# Designing a minibinder for an ISAs1 family transposase

The target is an ISAs1 family transposase from Cyanophyceae.

Target sequence: MVKSGNDYLAALKGNQPNLFKDVQKNFKPEFTFKQINKGHGRIEKRHVSICQNLDSIRPWPGLTTLIQVKSERQVFTHNVIEVTTETRYYISSLS

Starting binder: DDDDDARVVISIEDGRVIARIFYDEDGDDYEYVLEFPPDPSNSAAAFVLIIRLAQLILKDRPPRWPALVSKLLRRLRRFLREYARRRQ

The two are predicted to dock like this:
Amino acid sequence: MVKSGNDYLAALKGNQPNLFKDVQKNFKPEFTFKQINKGHGRIEKRHVSICQNLDSIRPWPGLTTLIQVKSERQVFTHNVIEVTTETRYYISSLS
Amino acid sequence: DDDDDARVVISIEDGRVIARIFYDEDGDDYEYVLEFPPDPSNSAAAFVLIIRLAQLILKDRPPRWPALVSKLLRRLRRFLREYARRRQ
Repeated sequence: MVKSGNDYLAALKGNQPNLFKDVQKNFKPEFTFKQINKGHGRIEKRHVSICQNLDSIRPWPGLTTLIQVKSERQVFTHNVIEVTTETRYYISSLS
Repeated sequence: DDDDDARVVISIEDGRVIARIFYDEDGDDYEYVLEFPPDPSNSAAAFVLIIRLAQLILKDRPPRWPALVSKLLRRLRRFLREYARRRQ
């Protein structure tokens, strides 16, 4: 969890299972940031999206913004390609 | 100080503000793409928000991230100011 003044940014995991389900089902990306990095035998992609439409999300203290981060990493070594992917969600009071 | 340190392209496509940054360093090619909703009048605020959130989340920040963010913010604010002026 990251705090800035009276604001927060926290990873959303199984520790808040009902809120997590709400976010997973109802996330609608409104703004996106995509990073693509290629070099040194690798390709890394990060796709960050935010959603400030909280319809169908249970009320939560200070919650204004939902964040989805999708990551992909491809590493090329000795004829081996390793691909890893990950999706993470965050909640924040920043607006 | 050369012109390929970072190239910034900002445009409006289908009512969405698209900002692209390209640069390469030490054998790496970097491309950043920011896309905003169809209302470009809110794009500066959205840009600041998503960049701040990305910085907090991406702990292994891309090389030269602070300088790139500063350049993007200056260019985006200038673009939106001119865009708003022309629509008046």

All structures and binding effects described here are computed predictions rather than measurements.

## Mutant 1

Q: What follows from changing the starting binder's Gly27 to Ile and Glu31 to Lys?

A: Predicted binding is greatly reduced, and no reliable pose emerges. Originally, loop residue Gly27 grazes target Lys38, Gly39 and His40, while strand residue Glu31 packs and pairs backbones with target Ile36. Either change could be responsible.

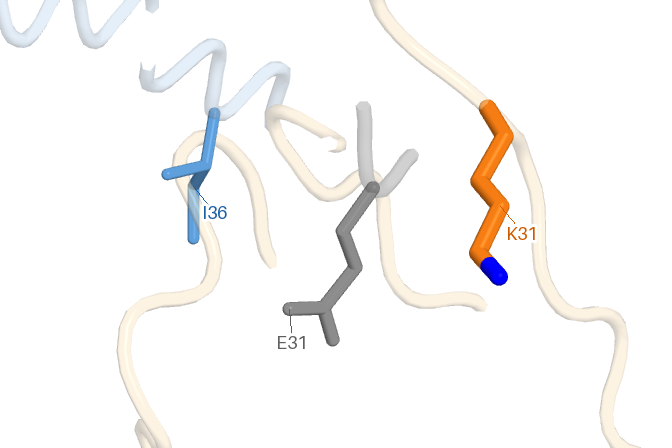
Glu31 to Lys, overlaid on the earlier pose near Ile36, with the old side chain gray, the new orange and target residues blue. Each close-up shows one of several predicted models, with close polar atoms joined by dashes; the text follows the consensus of the predictions, so the two can differ.

## Mutant 2

Q: How does Leu53 to Tyr, in the binder's first helix, compare with the starting design, still the incumbent?

A: Predicted binding is essentially unchanged. Tyrosine keeps leucine's contacts with target Ile67 and Leu94, reaches Leu9 and Ile50, and hydrogen-bonds to Thr65, Ser92 and the Leu94 backbone. Binder Leu49 and Ile57 lose some packing, perhaps cancelling the gain. The change is dropped.

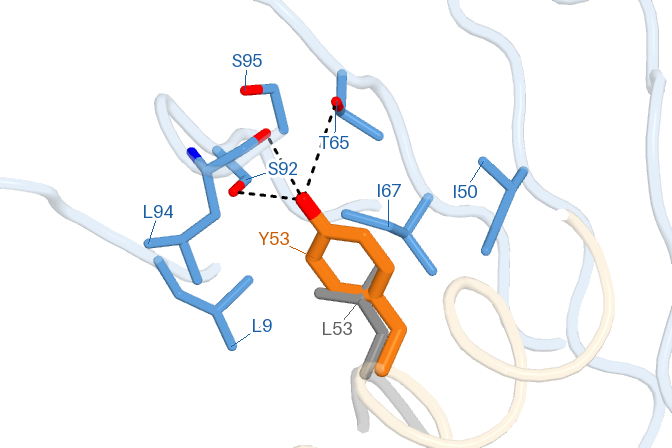
Leu53 to Tyr among target Leu9, Ile50, Thr65, Ile67, Ser92 and Leu94.

## Mutant 3

Q: What if Asp28 and Tyr30, on the binder's third strand, both become Thr?

A: Predicted binding stays about level, so the incumbent remains. Thr28 keeps the hydrogen bond to target His40 and packs against Asn37, but loses the Arg42 salt bridge. Thr30 hydrogen-bonds to Asn37 where tyrosine packed. Binder Asp60 swaps its salt bridge with target Arg46 for a hydrogen bond to Gln35. These exchanges may balance.

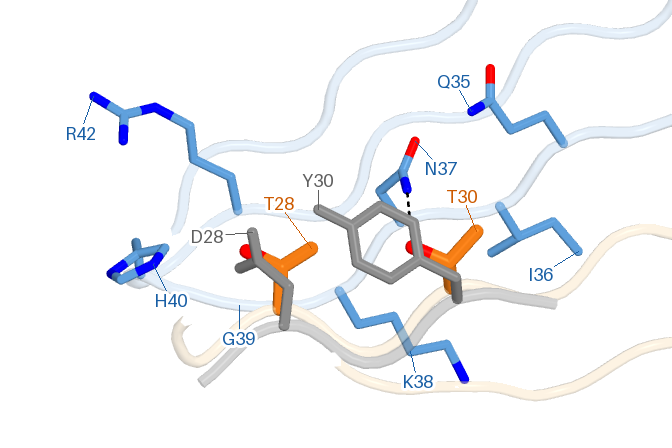
Asp28 to Thr and Tyr30 to Thr beside target Asn37, His40 and Arg42.

## Mutant 4

Q: How does the binder fare with Arg52 to Ile in its first helix?

A: It is predicted to bind worse, without a dependable pose. The incumbent's arginine hydrogen-bonds to target Ser4, which isoleucine's side chain cannot do. A long, polar residue may suit this spot.

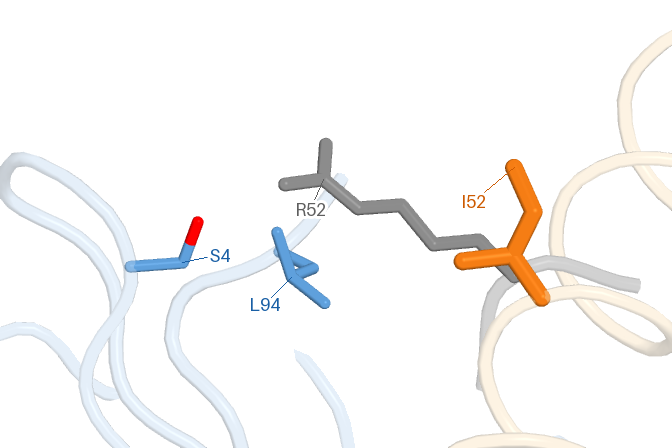
Arg52 to Ile near target Ser4 and Leu94.

## Mutant 5

Q: What does Phe36 to Leu, on the binder's third strand, do?

A: Predicted binding is improved, and this mutant becomes the incumbent. Phenylalanine packs against target Phe31, whereas leucine only brushes it, and binder Asp60 now approaches the like-charged target Glu44. These contacts do not explain the gain.

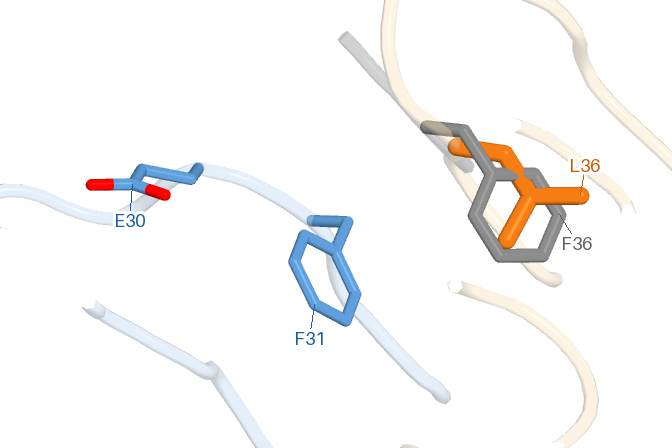
Phe36 to Leu beside target Glu30 and Phe31.

## Mutant 6

Q: With Leu36 in place, what comes of Ala46 to Asn in the binder's first helix?

A: The mutant is predicted to bind worse. Both residues touch target Phe31, but binder Leu49 shifts from that ring to target Ile50. A larger, polar amide may fit poorly against the aromatic surface.

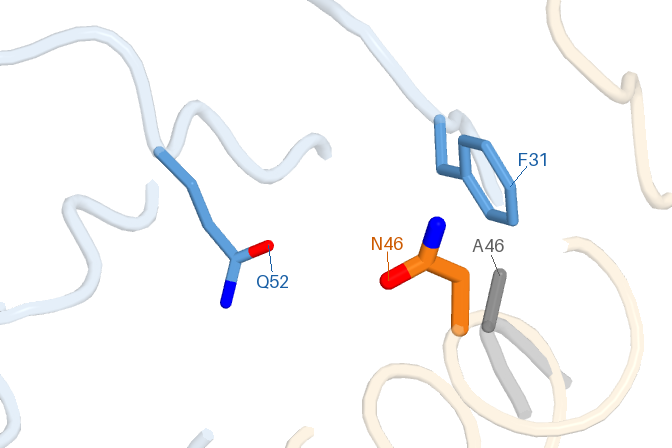
Ala46 to Asn near target Phe31 and Gln52.

## Mutant 7

Q: What is the effect of Leu34 to Phe on the binder's third strand?

A: Predicted binding is reduced. Either side chain packs against target Phe33, but binder Ala46, Ile50 and Ile51 lose contact with target Phe31, Thr32 and Phe33, respectively. Although binder Tyr32 gains a hydrogen bond to target Gln35, the ring seems to displace the neighboring helix.

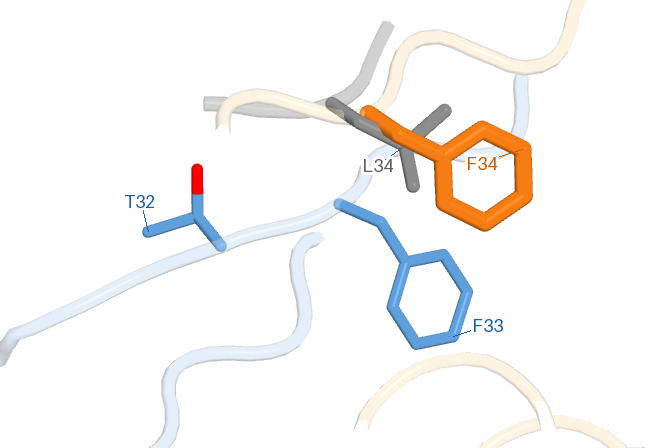
Leu34 to Phe beside target Thr32 and Phe33.

## Mutant 8

Q: How does Leu49 to Phe, in the binder's first helix, compare?

A: It is predicted to bind worse than the incumbent. Phenylalanine retains target Phe31, Leu94 and Ser95 and adds Ile50 and Thr65. Farther along, binder Leu53 loses target Leu9 and binder Ile57 loses target Val69, suggesting that the added bulk shifts the helix.

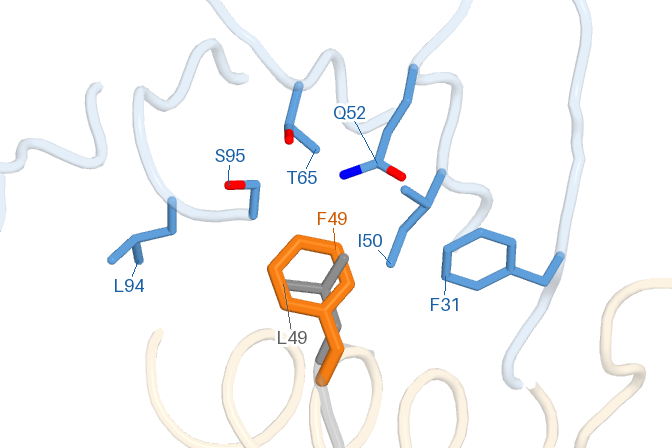
Leu49 to Phe among target Phe31, Ile50, Thr65, Leu94 and Ser95.

## Mutant 9

Q: What happens when the binder's helical Ile50 becomes Val?

A: Predicted binding is sharply reduced. Valine still meets target Phe31, Phe33 and Ile50 but misses Thr32. Binder Leu49 and Leu53 also lose target Phe31 and Leu9, respectively. Removing a methyl group probably underfills this hydrophobic patch.

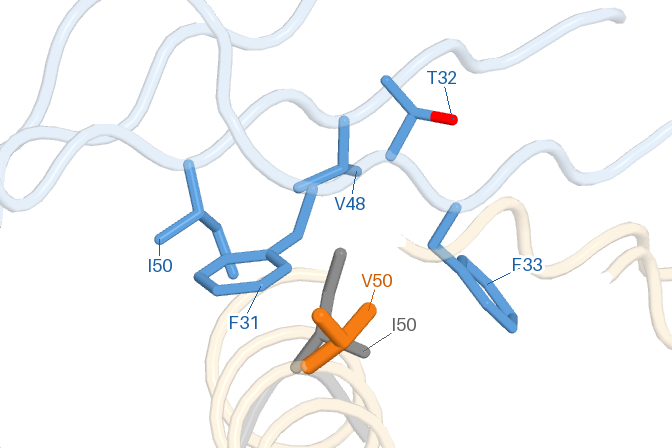
The binder's Ile50 to Val against target Phe31, Thr32, Phe33 and Ile50.

## Mutant 10

Q: What results from combining Asp29 to Gln and Ile57 to Tyr in the binder?

A: The pair is predicted to bind far worse, with no trustworthy pose. In the incumbent, strand residue Asp29 pairs backbones with target Lys38, and helical Ile57 nestles among target Leu9, Ile67, Val69 and Tyr90. Tyrosine might crowd that pocket, but neither change is isolated.

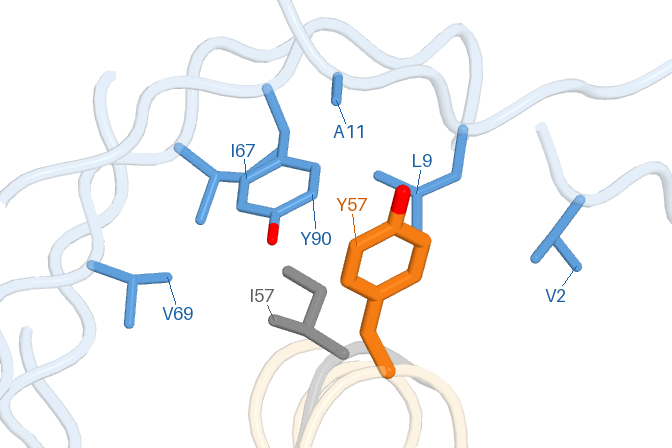
Ile57 to Tyr, overlaid on the earlier pose among target Leu9, Ile67, Val69 and Tyr90.

## Mutant 11

Q: What about changing the binder's Ile57 to Ser alone?

A: Predicted binding is greatly reduced, and the placement becomes uncertain. Small, polar serine probably cannot replace isoleucine's hydrophobic packing against target Leu9, Ile67, Val69 and Tyr90.

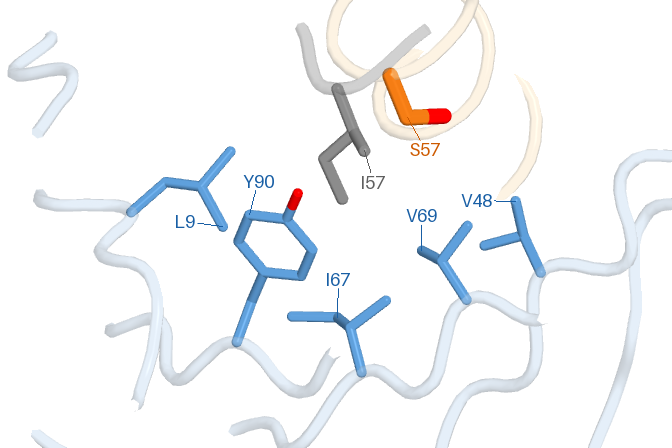
Ile57 to Ser, overlaid on the earlier pose near target Leu9, Ile67, Val69 and Tyr90.

## Mutant 12

Q: How does the binder respond to Leu34 to Thr with Ala46 to Ser?

A: It is predicted to bind much worse and lacks a reliable pose. Leu34 and Ala46 normally rest against target Phe33 and Phe31, respectively. Hydroxyl groups may suit those rings poorly, though the two effects cannot be separated.

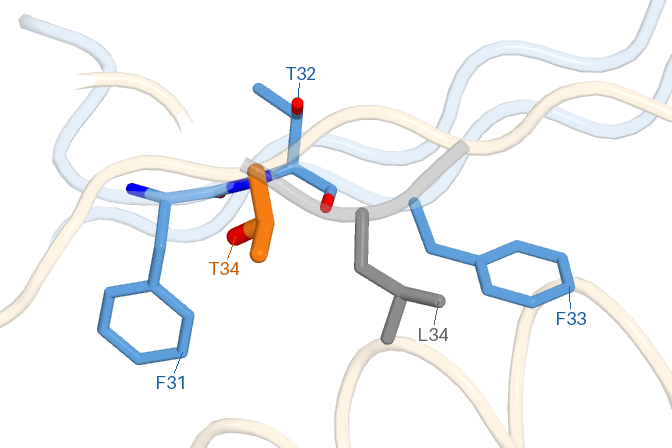
Leu34 to Thr, overlaid on the earlier pose beside target Phe31, Thr32 and Phe33.

## Mutant 13

Q: What do Asp29 to Arg, on the binder's third strand, and Ala45 to Arg, in its first helix, do together?

A: Predicted binding is greatly improved, making this the new incumbent. Arg29 preserves the backbone pairing with target Lys38. Arg45 hydrogen-bonds to target Gln52, where alanine had no steady contact. Binder Ile50 gains target Val48, and binder Asp60 moves away from target Glu44. The longer reach or altered charge may help, but neither change can be credited alone.

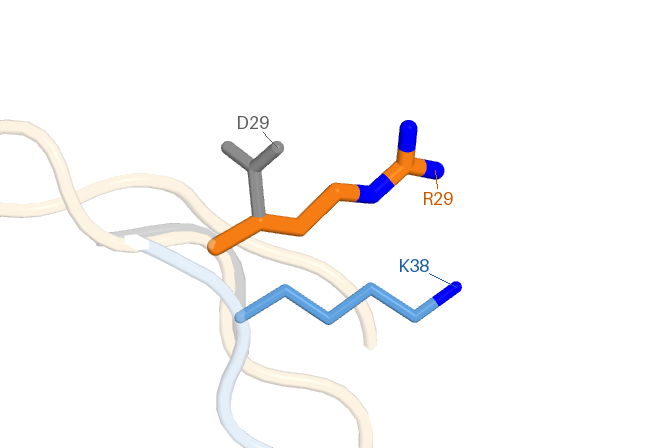
Asp29 to Arg beside target Lys38.

## Mutant 14

Q: With both arginines carried forward, what does the binder's Leu34 to His do?

A: Predicted binding is strongly reduced. Histidine still touches target Phe33, but binder Ile51 loses that ring, and binder Arg16 loses its hydrogen bond to the backbone of target Glu30. As with phenylalanine, a flat ring seems a poor substitute for leucine's shape.

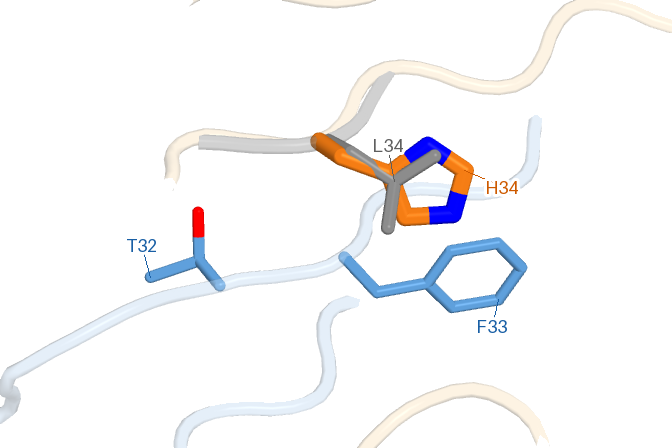
Leu34 to His beside target Thr32 and Phe33.

## Mutant 15

Q: What follows from Asp28 to Gly together with Leu49 to Phe in the binder?

A: This mutant is predicted to bind far worse. Gly28 gives up the hydrogen bond to target His40 and only skims Lys38. Phe49 gains target Ile50 and Thr65 but loses Phe31. Binder Ile50, Arg52 and Leu53 lose target Val48, Leu94 and Leu9, respectively. Both changes could contribute.

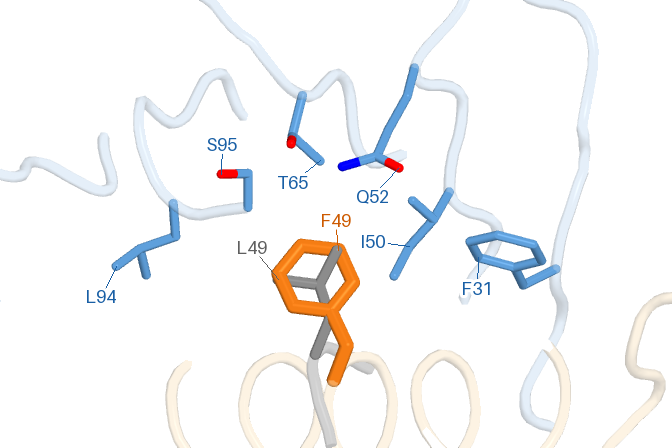
Leu49 to Phe near target Phe31, Ile50, Thr65 and Leu94.

## Mutant 16

Q: How does Leu49 to Phe fare alone in the current incumbent?

A: Predicted binding is greatly reduced, even with Asp28 intact. The ring keeps leucine's contacts and adds target Ile50 and Thr65. Binder Leu53 also reaches target Ile50, while the binder's own Ile50 loses target Val48. Again, extra bulk appears to disturb neighboring packing.

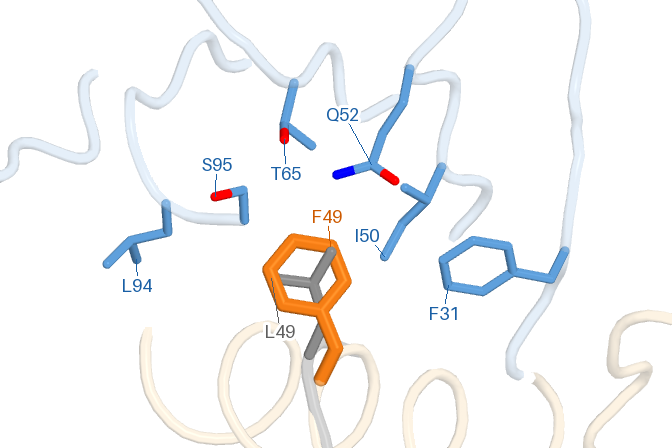
Leu49 to Phe among target Phe31, Ile50, Thr65, Leu94 and Ser95.

## Mutant 17

Q: What is the effect of Gly27 to Thr in the binder's loop?

A: The mutant is predicted to bind much worse, with no convincing pose. Glycine makes only glancing contact with target Lys38, Gly39 and His40, so its value may lie in backbone flexibility. Threonine is beta-branched, like the isoleucine in mutant 1, and could strain the turn.

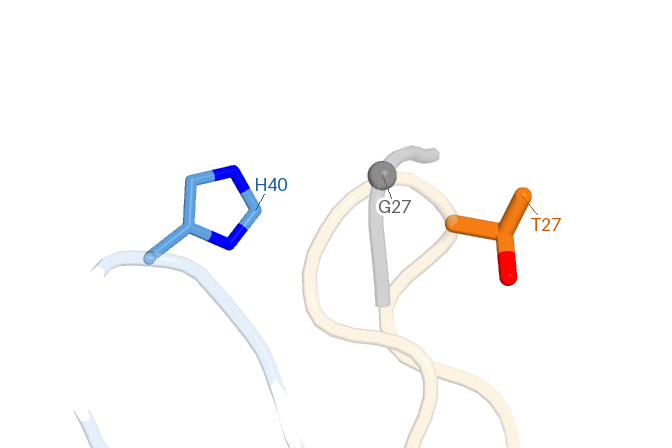
Gly27 to Thr, overlaid on the earlier pose near target His40.

## Mutant 18

Q: What happens when the binder's loop residue Asp60 becomes His?

A: Predicted binding is sharply reduced. The salt bridge to target Arg46 disappears, and histidine finds no steady partner. Binder Ile50 and Arg52 also lose target Val48 and Leu94. Since mutant 3 tolerates losing this bridge, the altered packing may matter too.

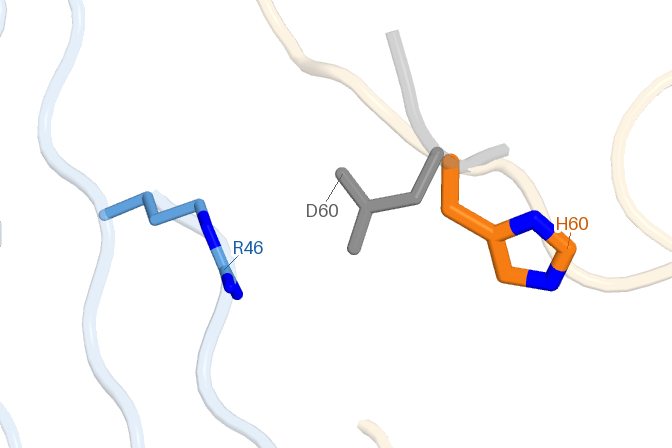
Asp60 to His near target Arg46.

## What the predictions favor

The best design is mutant 13, carrying Phe36 to Leu, Asp29 to Arg and Ala45 to Arg. It is predicted to bind far better than the start, with a confidently modelled interface.

Final binder: DDDDDARVVISIEDGRVIARIFYDEDGDRYEYVLELPPDPSNSARAFVLIIRLAQLILKDRPPRWPALVSKLLRRLRRFLREYARRRQ

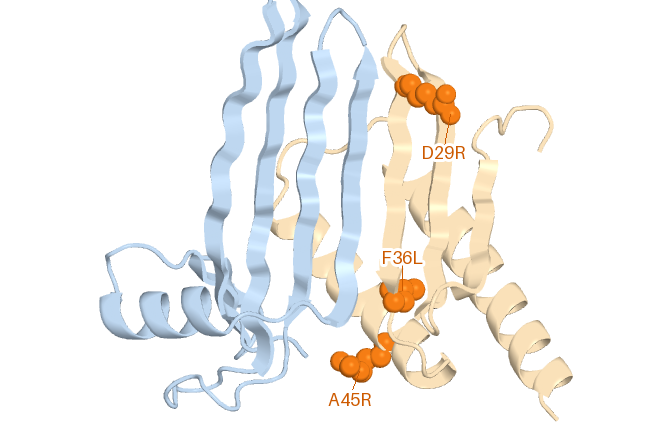
The final complex, with the target pale blue, the binder pale orange and changed side chains as orange spheres.

The predictions favor a binder strand whose residues 29, 31, 33 and 35 pair backbones with target Lys38, Ile36, Lys34 and Thr32, preceded by a flexible Gly27.

Alongside it, they favor closely fitted aliphatic side chains on the binder: Leu34 against target Phe33, Ala46 and Leu49 against Phe31, Ile50 across both rings, and Ile57 among Leu9, Ile67, Val69 and Tyr90. Leucine is preferred to phenylalanine at binder position 36, while 53 tolerates tyrosine.

At the edges, they favor the binder's Arg29 and Arg45 as a pair, Arg52 over isoleucine, and Asp60 facing target Arg46. The changes to avoid in the binder are rings at 34 or 49, polar residues at 46, smaller side chains at 50 or 57, and beta-branching at 27.